The surface covered by the binder is a mostly helical patch, mixing hydrophobic and acidic side chains, on the PWI domain of the Schizosaccharomyces pombe protein C825.05c. Binding is judged from the interfaces of predicted complexes, so structures and outcomes are both computed, not measured.

Target sequence: STKFPASYDTKVDMKKVNIEVLKPWIATRLNELIGFEDEVVINFVYGMLEEAVEASKTSDSQNESTLDPRKVQLNLTGFLESNATAFTEELWSLIISASQNQYGIPEKFILE

Starting binder, a nanobody (VHH): QVQLQESGGGLVQPGGSLRLSCAASGFTFSSHSMYWVRQAPEKGLEWVSTISPGDGDTYYKESVKGRFTVSRDNAKNTLYLQMNSLKPEDAAQYYCATIARDSSGNRRRYRGQGTQVTVSS

This is the structural model for those sequences.
């Protein structure tokens, strides 16, 4: 099945998200799920986030919802198989949380 | 068995263009993200570009954005990289890559033998 979590319907203004604080978590989590460090996959995820943030910034114009977690999950299925869902849900939860505060940092990272 | 074979490399002058091809077999090409990576002497493997399997969204390392274009032909199981406005820093062995399961069911990164791109006057 390709049913997606309800949270994927949440729209996020990516320019509110400090993706630099997400990068260490992303690298560590992908290594755990893949079973080895794969710079190709890590940098692919970084690139998707960077593109989404830049698209959000350059448009004082119109592209306010610039990252689609469904596409992220689908692109990662070949690498993570069933774990693609868990990773993408976790990442998206962090992104939503980061977008909801003035620091652009997921609340979980602040409380640590 | 997963096989990837790159071609199209060569010697060009700065500002020149090359088009790389990658023939793929042994996995469901249309359902996998495909990657271009490169390796220059004294450097590790560097991600260059990705193309997704769905609507074919493309992603690029910042230093190549606007100069390189990745594309795929799912009917021919072929990945392409059009490289324009080449610079000396683009000189490298270029590989296409994916992650797929081997015959034992283990996930592995696959890449081909690579194709050499040399940029010199």
């Amino acid at each position: 099945s390709t049913k997606f979590p309800a949270s994927y319907d949440t729209k996020v203004d990516m320019k509110k998200v400090n993706i630099e604080v997400l990068k260490p978590w992303i690298a560590t989590r992908l290594n755990e799920l893949i079973g080895f460090e794969d710079e190709v996959v890590i940098n692919f995820v970084y690139g998707m986030l960077e593109e989404a943030v830049e698209a959000s910034k350059t448009s004082d114009s119109q592209n306010e919802s610039t990252l689609d977690p469904r596409k992220v999950q689908l692109n990662l299925t070949g690498f993570l198989e069933s774990n693609a869902t868990a990773f993408t849900e976790e990442l998206w939860s962090l992104i939503i949380s980061a977008s909801q505060n003035q620091y652009g940092i997921p609340e979980k990272f602040i409380l640590e | 068995q997963v096989q990837l074979q790159e071609s199209g490399g060569g010697l060009v002058q700065p500002g020149g263009s090359l088009r790389l091809s990658c023939a793929a077999s042994g996995f469901t090409f249309s359902s996998h993200s495909m990657y271009w990576v490169r390796q220059a002497p004294e450097k590790g493997l560097e991600w260059v570009s990705t193309i997704s399997p769905g609507d074919g969204d493309t992603y690029y390392k910042e230093s190549v954005k606007g100069r390189f274009t990745v594309s795929r032909d799912n009917a021919k199981n072929t990945l392409y990289l059009q490289m324009n406005s080449l610079k000396p820093e683009d000189a490298a062995q270029y590989y296409c890559a994916t992650i797929a399961r081997d015959s034992s069911g283990n996930r592995r990164r696959y890449r081909g033998q690579g194709t050499q791109v040399t940029v010199s006057s």

Numbering is sequential along each chain and follows no antibody scheme. All mutations are in the binder, and each round is built on and compared with the baseline, the best design so far. The starting binder has no reliable placement on the target.

In round 1, variant Thr50Leu/Ile99Tyr has a predicted affinity about level with the baseline. CDR2 gains a hydrophobic side chain and CDR3 an aromatic one, but no binding mode emerges, and neither mutation is kept.

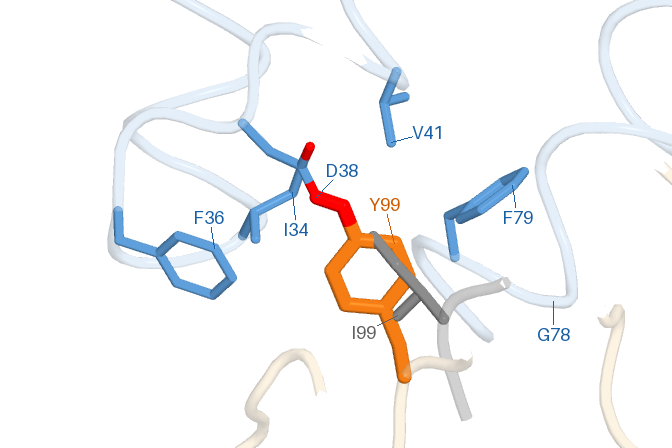
Ile99Tyr is shown with the old side chain in gray, the new one in orange, and target residues, including Phe36, Asp38 and Phe79, in blue. Dashes in these pictures mark polar contacts in a single prediction; the text counts only contacts that most of the models share.

With Ser33Ala/Arg109Gln in place in round 2, the binder is predicted to perform as poorly as the baseline. Removing a hydroxyl from CDR1 and a positive charge from CDR3 leaves its position unresolved.

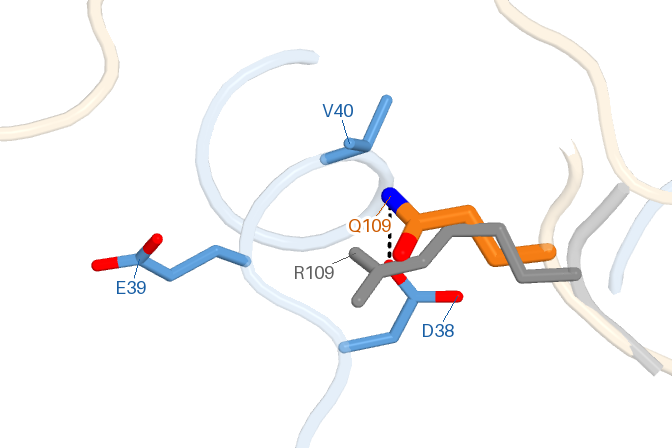
Arg109Gln is shown with target Asp38, Glu39 and Val40.

What Asp55Gln/Tyr59Leu produces in round 3 is equally poor predicted binding. CDR2 loses an acid and an aromatic ring, and there is still no dependable interface to interpret.

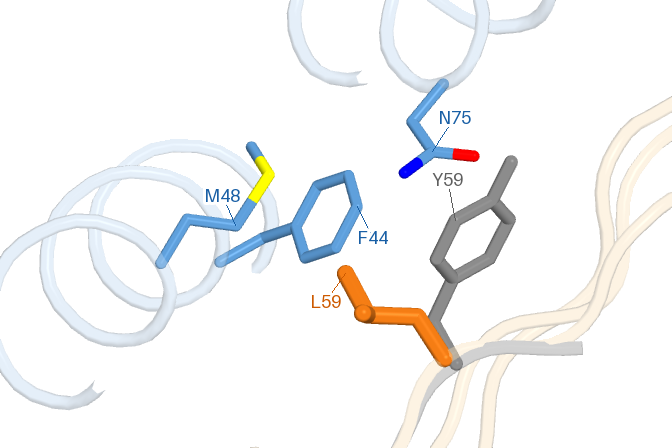
Tyr59Leu is shown with target Phe44, Met48 and Asn75, the old binder overlaid on the new pose.

Round 4 tests Tyr35Trp/Asp55Tyr/Arg101Lys, and computed affinity stays as low as the baseline's. More aromatic surface in CDR1 and CDR2, with an exchange of basic residues in CDR3, does not settle the binder.

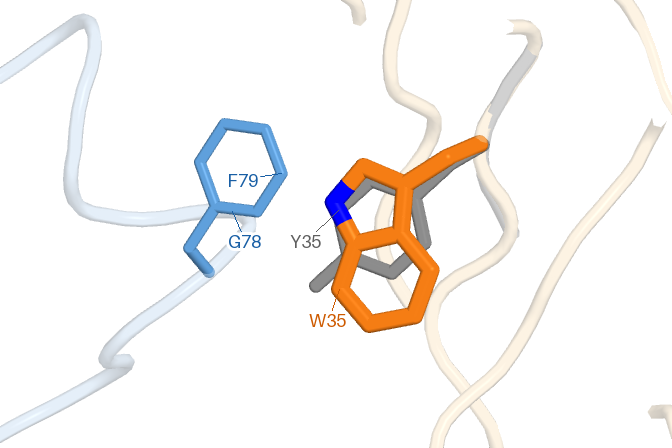
Tyr35Trp is shown with target Gly78 and Phe79, the old binder overlaid on the new pose.

Carrying Asp55Glu/Arg109Ala in round 5, the binder matches the baseline's poor prediction. The CDR2 acid lengthens and the CDR3 arginine shrinks to a methyl group, but placement remains uncertain.

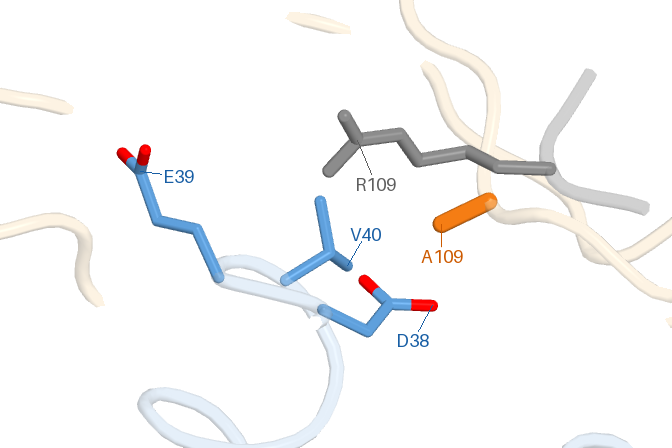
Arg109Ala is shown with target Asp38, Glu39 and Val40.

In round 6, Ile99Arg/Arg109Ser leaves modelled binding just as poor. The pair effectively moves a positive charge along CDR3 without yielding a credible complex, and the starting design remains the baseline.

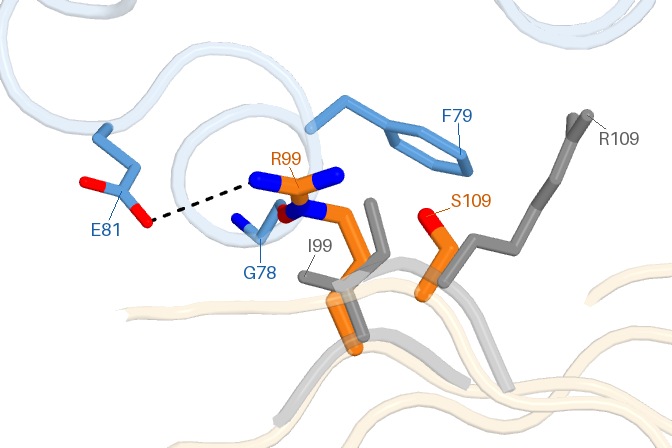
Ile99Arg/Arg109Ser is shown with target Gly78, Phe79 and Glu81, the old binder overlaid on the new pose.

In round 7, variant Ser33Trp/Ile99Tyr has greatly increased predicted affinity and becomes the baseline. A defined interface appears, with Trp33 of CDR1 lying against target Leu74, Asn75 and Gly78. Tyr99 of CDR3 hydrogen-bonds to target Asp38 and rests against that residue, Val41 and Phe79. Glycine leaves room on a helix for a broad indole, while tyrosine suits a hydrophobic site edged by a carboxylate. Tyr99 brings no gain alongside Leu50 in round 1, so the two aromatics may work together.

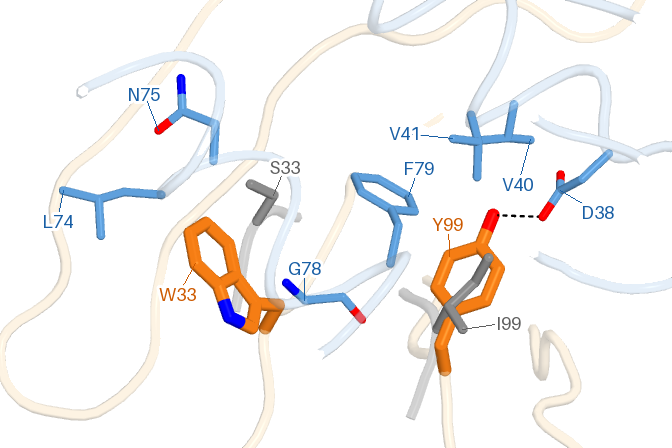
Ser33Trp/Ile99Tyr is shown with target Asp38, Val41, Leu74, Asn75, Gly78 and Phe79.

With Trp33Phe/Tyr99Ile in round 8, the binder is predicted to fall far below the baseline, and its defined pose is lost. The smaller ring at position 33 probably covers less of the helix around target Gly78, and isoleucine cannot hydrogen-bond to target Asp38. The two effects are not separated.

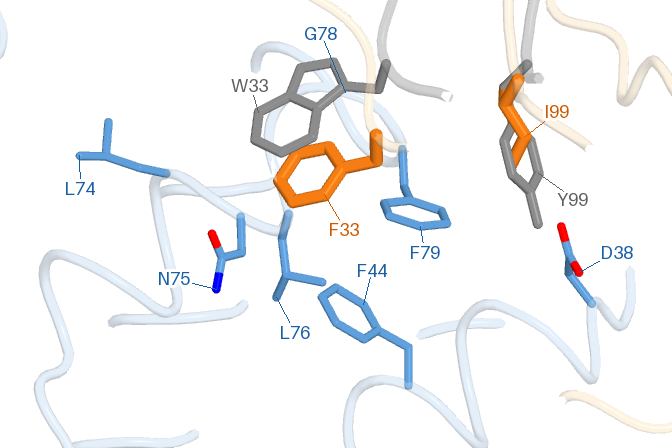
Trp33Phe/Tyr99Ile is shown with target Asp38, Leu74, Asn75, Gly78 and Phe79.

What Tyr99Phe/Ser104Asp produces in round 9 is weaker predicted binding, again without a reliable placement. Phe99 keeps the ring but lacks the hydroxyl for bonding to target Asp38, a plausible cause. Binder Ser104 has no lasting contact, although an acid there could also be unfavorable near an acidic surface.

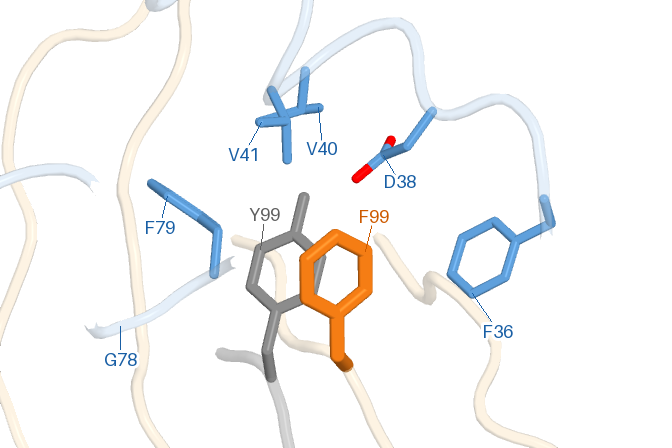
Tyr99Phe is shown with target Phe36, Asp38, Val41 and Phe79.

Round 10 tests Trp33Asn/Tyr99Phe, and computed affinity decreases relative to the baseline. The pose becomes uncertain as the same hydroxyl goes and a small amide replaces the indole beside target Leu74, Asn75 and Gly78. Either loss could contribute.

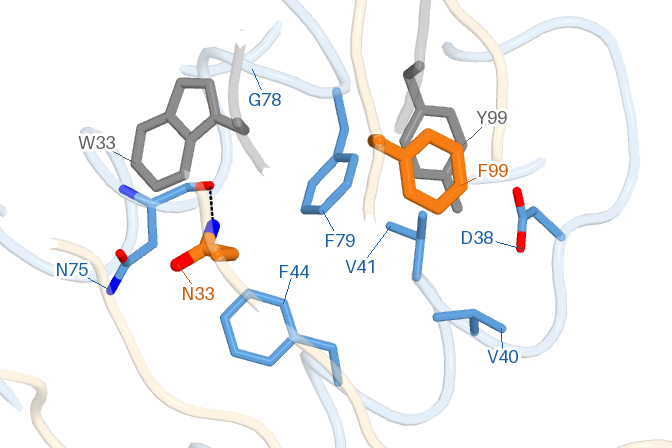
Trp33Asn/Tyr99Phe is shown with target Asp38, Asn75, Gly78 and Phe79.

With Arg101Tyr/Arg109Val in round 11, the binder is predicted to roughly match the baseline, which is retained. In CDR3, position 101 loses its salt bridge to target Glu81, and the tyrosine finds no steady partner. Position 109 trades a salt bridge to target Asp38 and contact with Val40 for contact with Phe36. The pose shifts, bringing binder Trp33, Tyr35 and Trp47 against target Glu81, Gly78 and Asn75, respectively. Meanwhile, binder Tyr59 leaves target Asn75, and binder Arg107 loses its hydrogen bond to the target Phe79 backbone. The new packing may offset these losses.

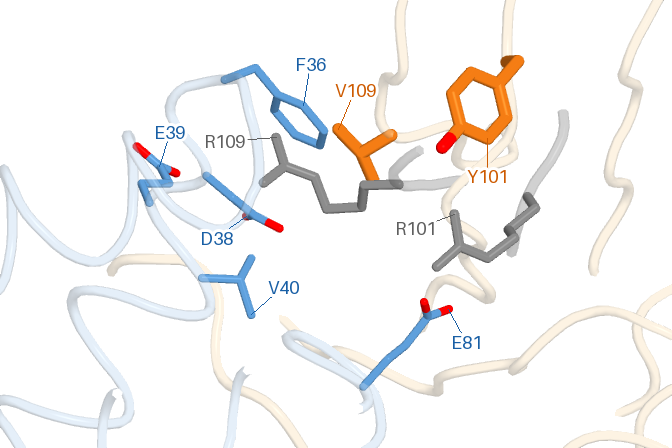
Arg101Tyr/Arg109Val is shown with target Phe36, Asp38, Val40 and Glu81.

In round 12, Arg107Phe/Arg109His yields much weaker modelled binding and no trustworthy pose. In the baseline, Arg107 hydrogen-bonds to the backbone of target Gly78 and Phe79, lies along Phe79 and Glu81, and forms a salt bridge with Glu81. Phenylalanine can supply none of these polar interactions. Since replacing Arg109 is tolerated in round 11, position 107 is the likelier cause, though histidine at 109 may carry its own cost.

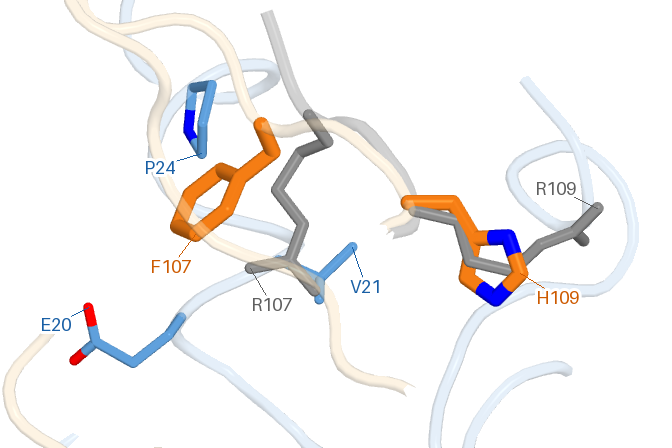
Arg107Phe/Arg109His is shown with target Glu20, Val21 and Pro24, the old binder overlaid on the new pose.

In round 13, variant Phe29Ile/Ser52Phe/Arg109Ala shows a large rise in predicted affinity and becomes the baseline. Position 29 of CDR1 has no persistent target contact before or after. In CDR2, Phe52 grazes target Leu74 and Asn75, where serine makes no steady contact. Ala109 gives up the salt bridge to target Asp38 and the contact with Val40 to sit against Phe36, while binder Tyr99 now also reaches target Ile34. Broader hydrophobic contact may explain the gain, but no mutation is isolated, and Arg109Ala brings no benefit in the context of round 5.

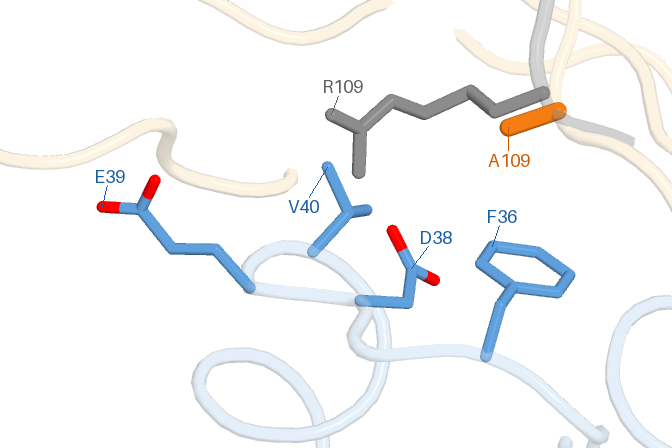
Arg109Ala is shown with target Phe36, Asp38, Glu39 and Val40.

With Ser103Asp/Asn106Arg in round 14, the binder is predicted to underperform the baseline by a wide margin and can no longer be placed reliably. Neither original CDR3 residue steadily touches the target, so contacts do not explain the loss. The new charges might disturb the loop's shape.

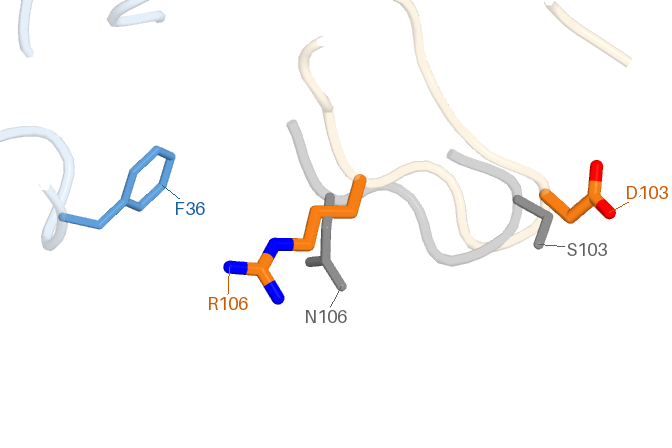
Ser103Asp/Asn106Arg is shown with target Phe36, the old binder overlaid on the new pose.

What Asp55Glu/Ala100Gly produces in round 15 is tighter predicted binding, and both mutations enter the baseline. Neither position holds a target contact before or after, leaving the gain unexplained. Glycine may let CDR3 adjust between binder Tyr99 and Arg101, but its effect cannot be separated from that of the longer CDR2 acid.

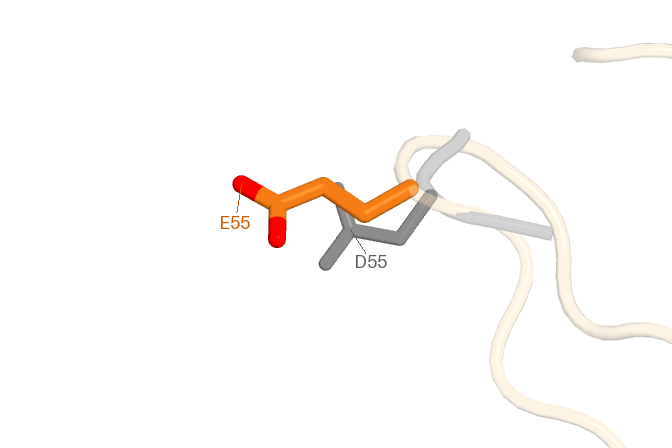
Asp55Glu is shown with no target residue close enough to draw.

Round 16 tests Tyr35Leu/Arg108Ile, and computed affinity drops far below the baseline. Leu35 in CDR1 keeps the tyrosine's contact with target Phe79 and adds Val40, while either residue at CDR3 position 108 only brushes target Phe36. The pose shifts, however, and binder Trp33 leaves target Thr77 and meets Phe44, Asn75 and Leu76. Binder framework residue Leu45 loses its contact with target Val40 and its backbone hydrogen bond to Asn43. The original pair may help to seat the loops and framework together.

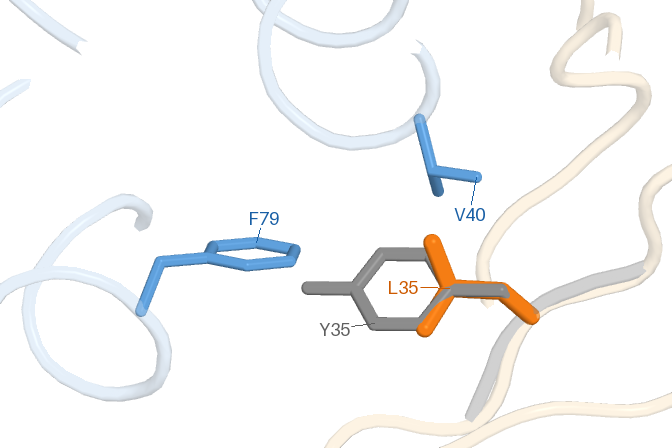
Tyr35Leu is shown with target Val40 and Phe79, the old binder overlaid on the new pose.

With Trp33Ser/Phe52Ser in round 17, the binder is predicted to perform far worse than the baseline. Trp33 against target Thr77 and Gly78, and Phe52 against target Leu74 and Asn75, give way to serines that both hydrogen-bond to Asn75, with Ser33 reaching its backbone. In the shifted pose, binder Tyr35 and Thr50 meet target Phe44, and binder Asp57 meets target Lys71. Binder Leu45 loses its backbone hydrogen bonds to target Glu39 and Asn43, and binder Tyr99 parts from target Ile34. Small polar groups apparently cannot replace the aromatic cover of this helix.

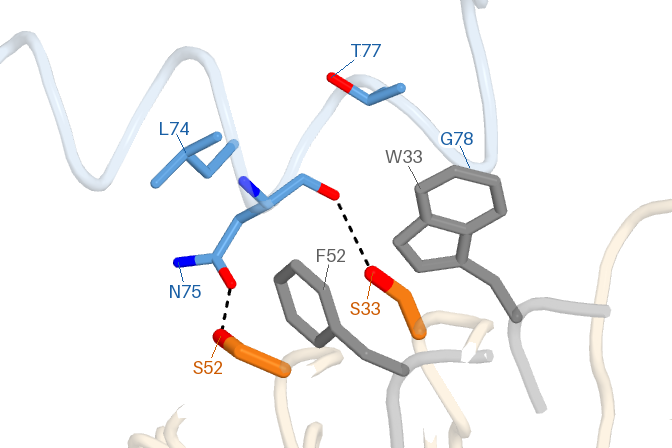
Trp33Ser/Phe52Ser is shown with target Leu74, Asn75, Thr77 and Gly78.

The best design is that of round 15, carrying Phe29Ile/Ser33Trp/Ser52Phe/Asp55Glu/Ile99Tyr/Ala100Gly/Arg109Ala. It is predicted to bind far better than the start, through a confidently modelled interface.

Final sequence: QVQLQESGGGLVQPGGSLRLSCAASGFTISSHWMYWVRQAPEKGLEWVSTIFPGEGDTYYKESVKGRFTVSRDNAKNTLYLQMNSLKPEDAAQYYCATYGRDSSGNRRAYRGQGTQVTVSS

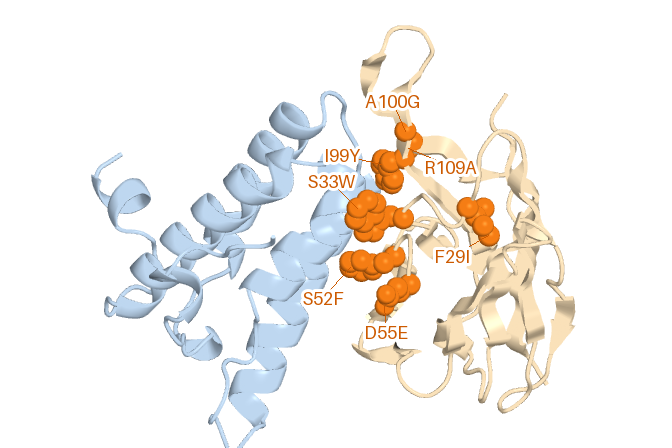
The final complex is shown with the target in pale blue, the binder in pale orange, and side chains that differ from the start as orange spheres.

The predictions favor a binder that covers this target with aromatic side chains and meets its acidic loops with polar partners. Tryptophan at 33, phenylalanine at 52 and tyrosine at 35 cover the target stretch from Leu74 to Phe79. Tyrosine at 99 offers a ring to target Ile34, Phe36 and Phe79 and a hydroxyl to Asp38. Arginine at 107 engages the target backbone and Glu81, whereas the Arg101 salt bridge appears replaceable and a small nonpolar residue suffices at 109. Binder framework residues Val37, Leu45, Trp47 and Lys61, untested by mutation, extend the interface over target Val40, Asn43, Phe44 and Glu51.

Because mutations are tested in groups, these preferences remain inferences. The predictions disfavor combinations that shrink the aromatics at 33, 35 or 52, remove the Tyr99 hydroxyl, replace Arg107, or add charges at CDR3 positions 103, 104 and 106.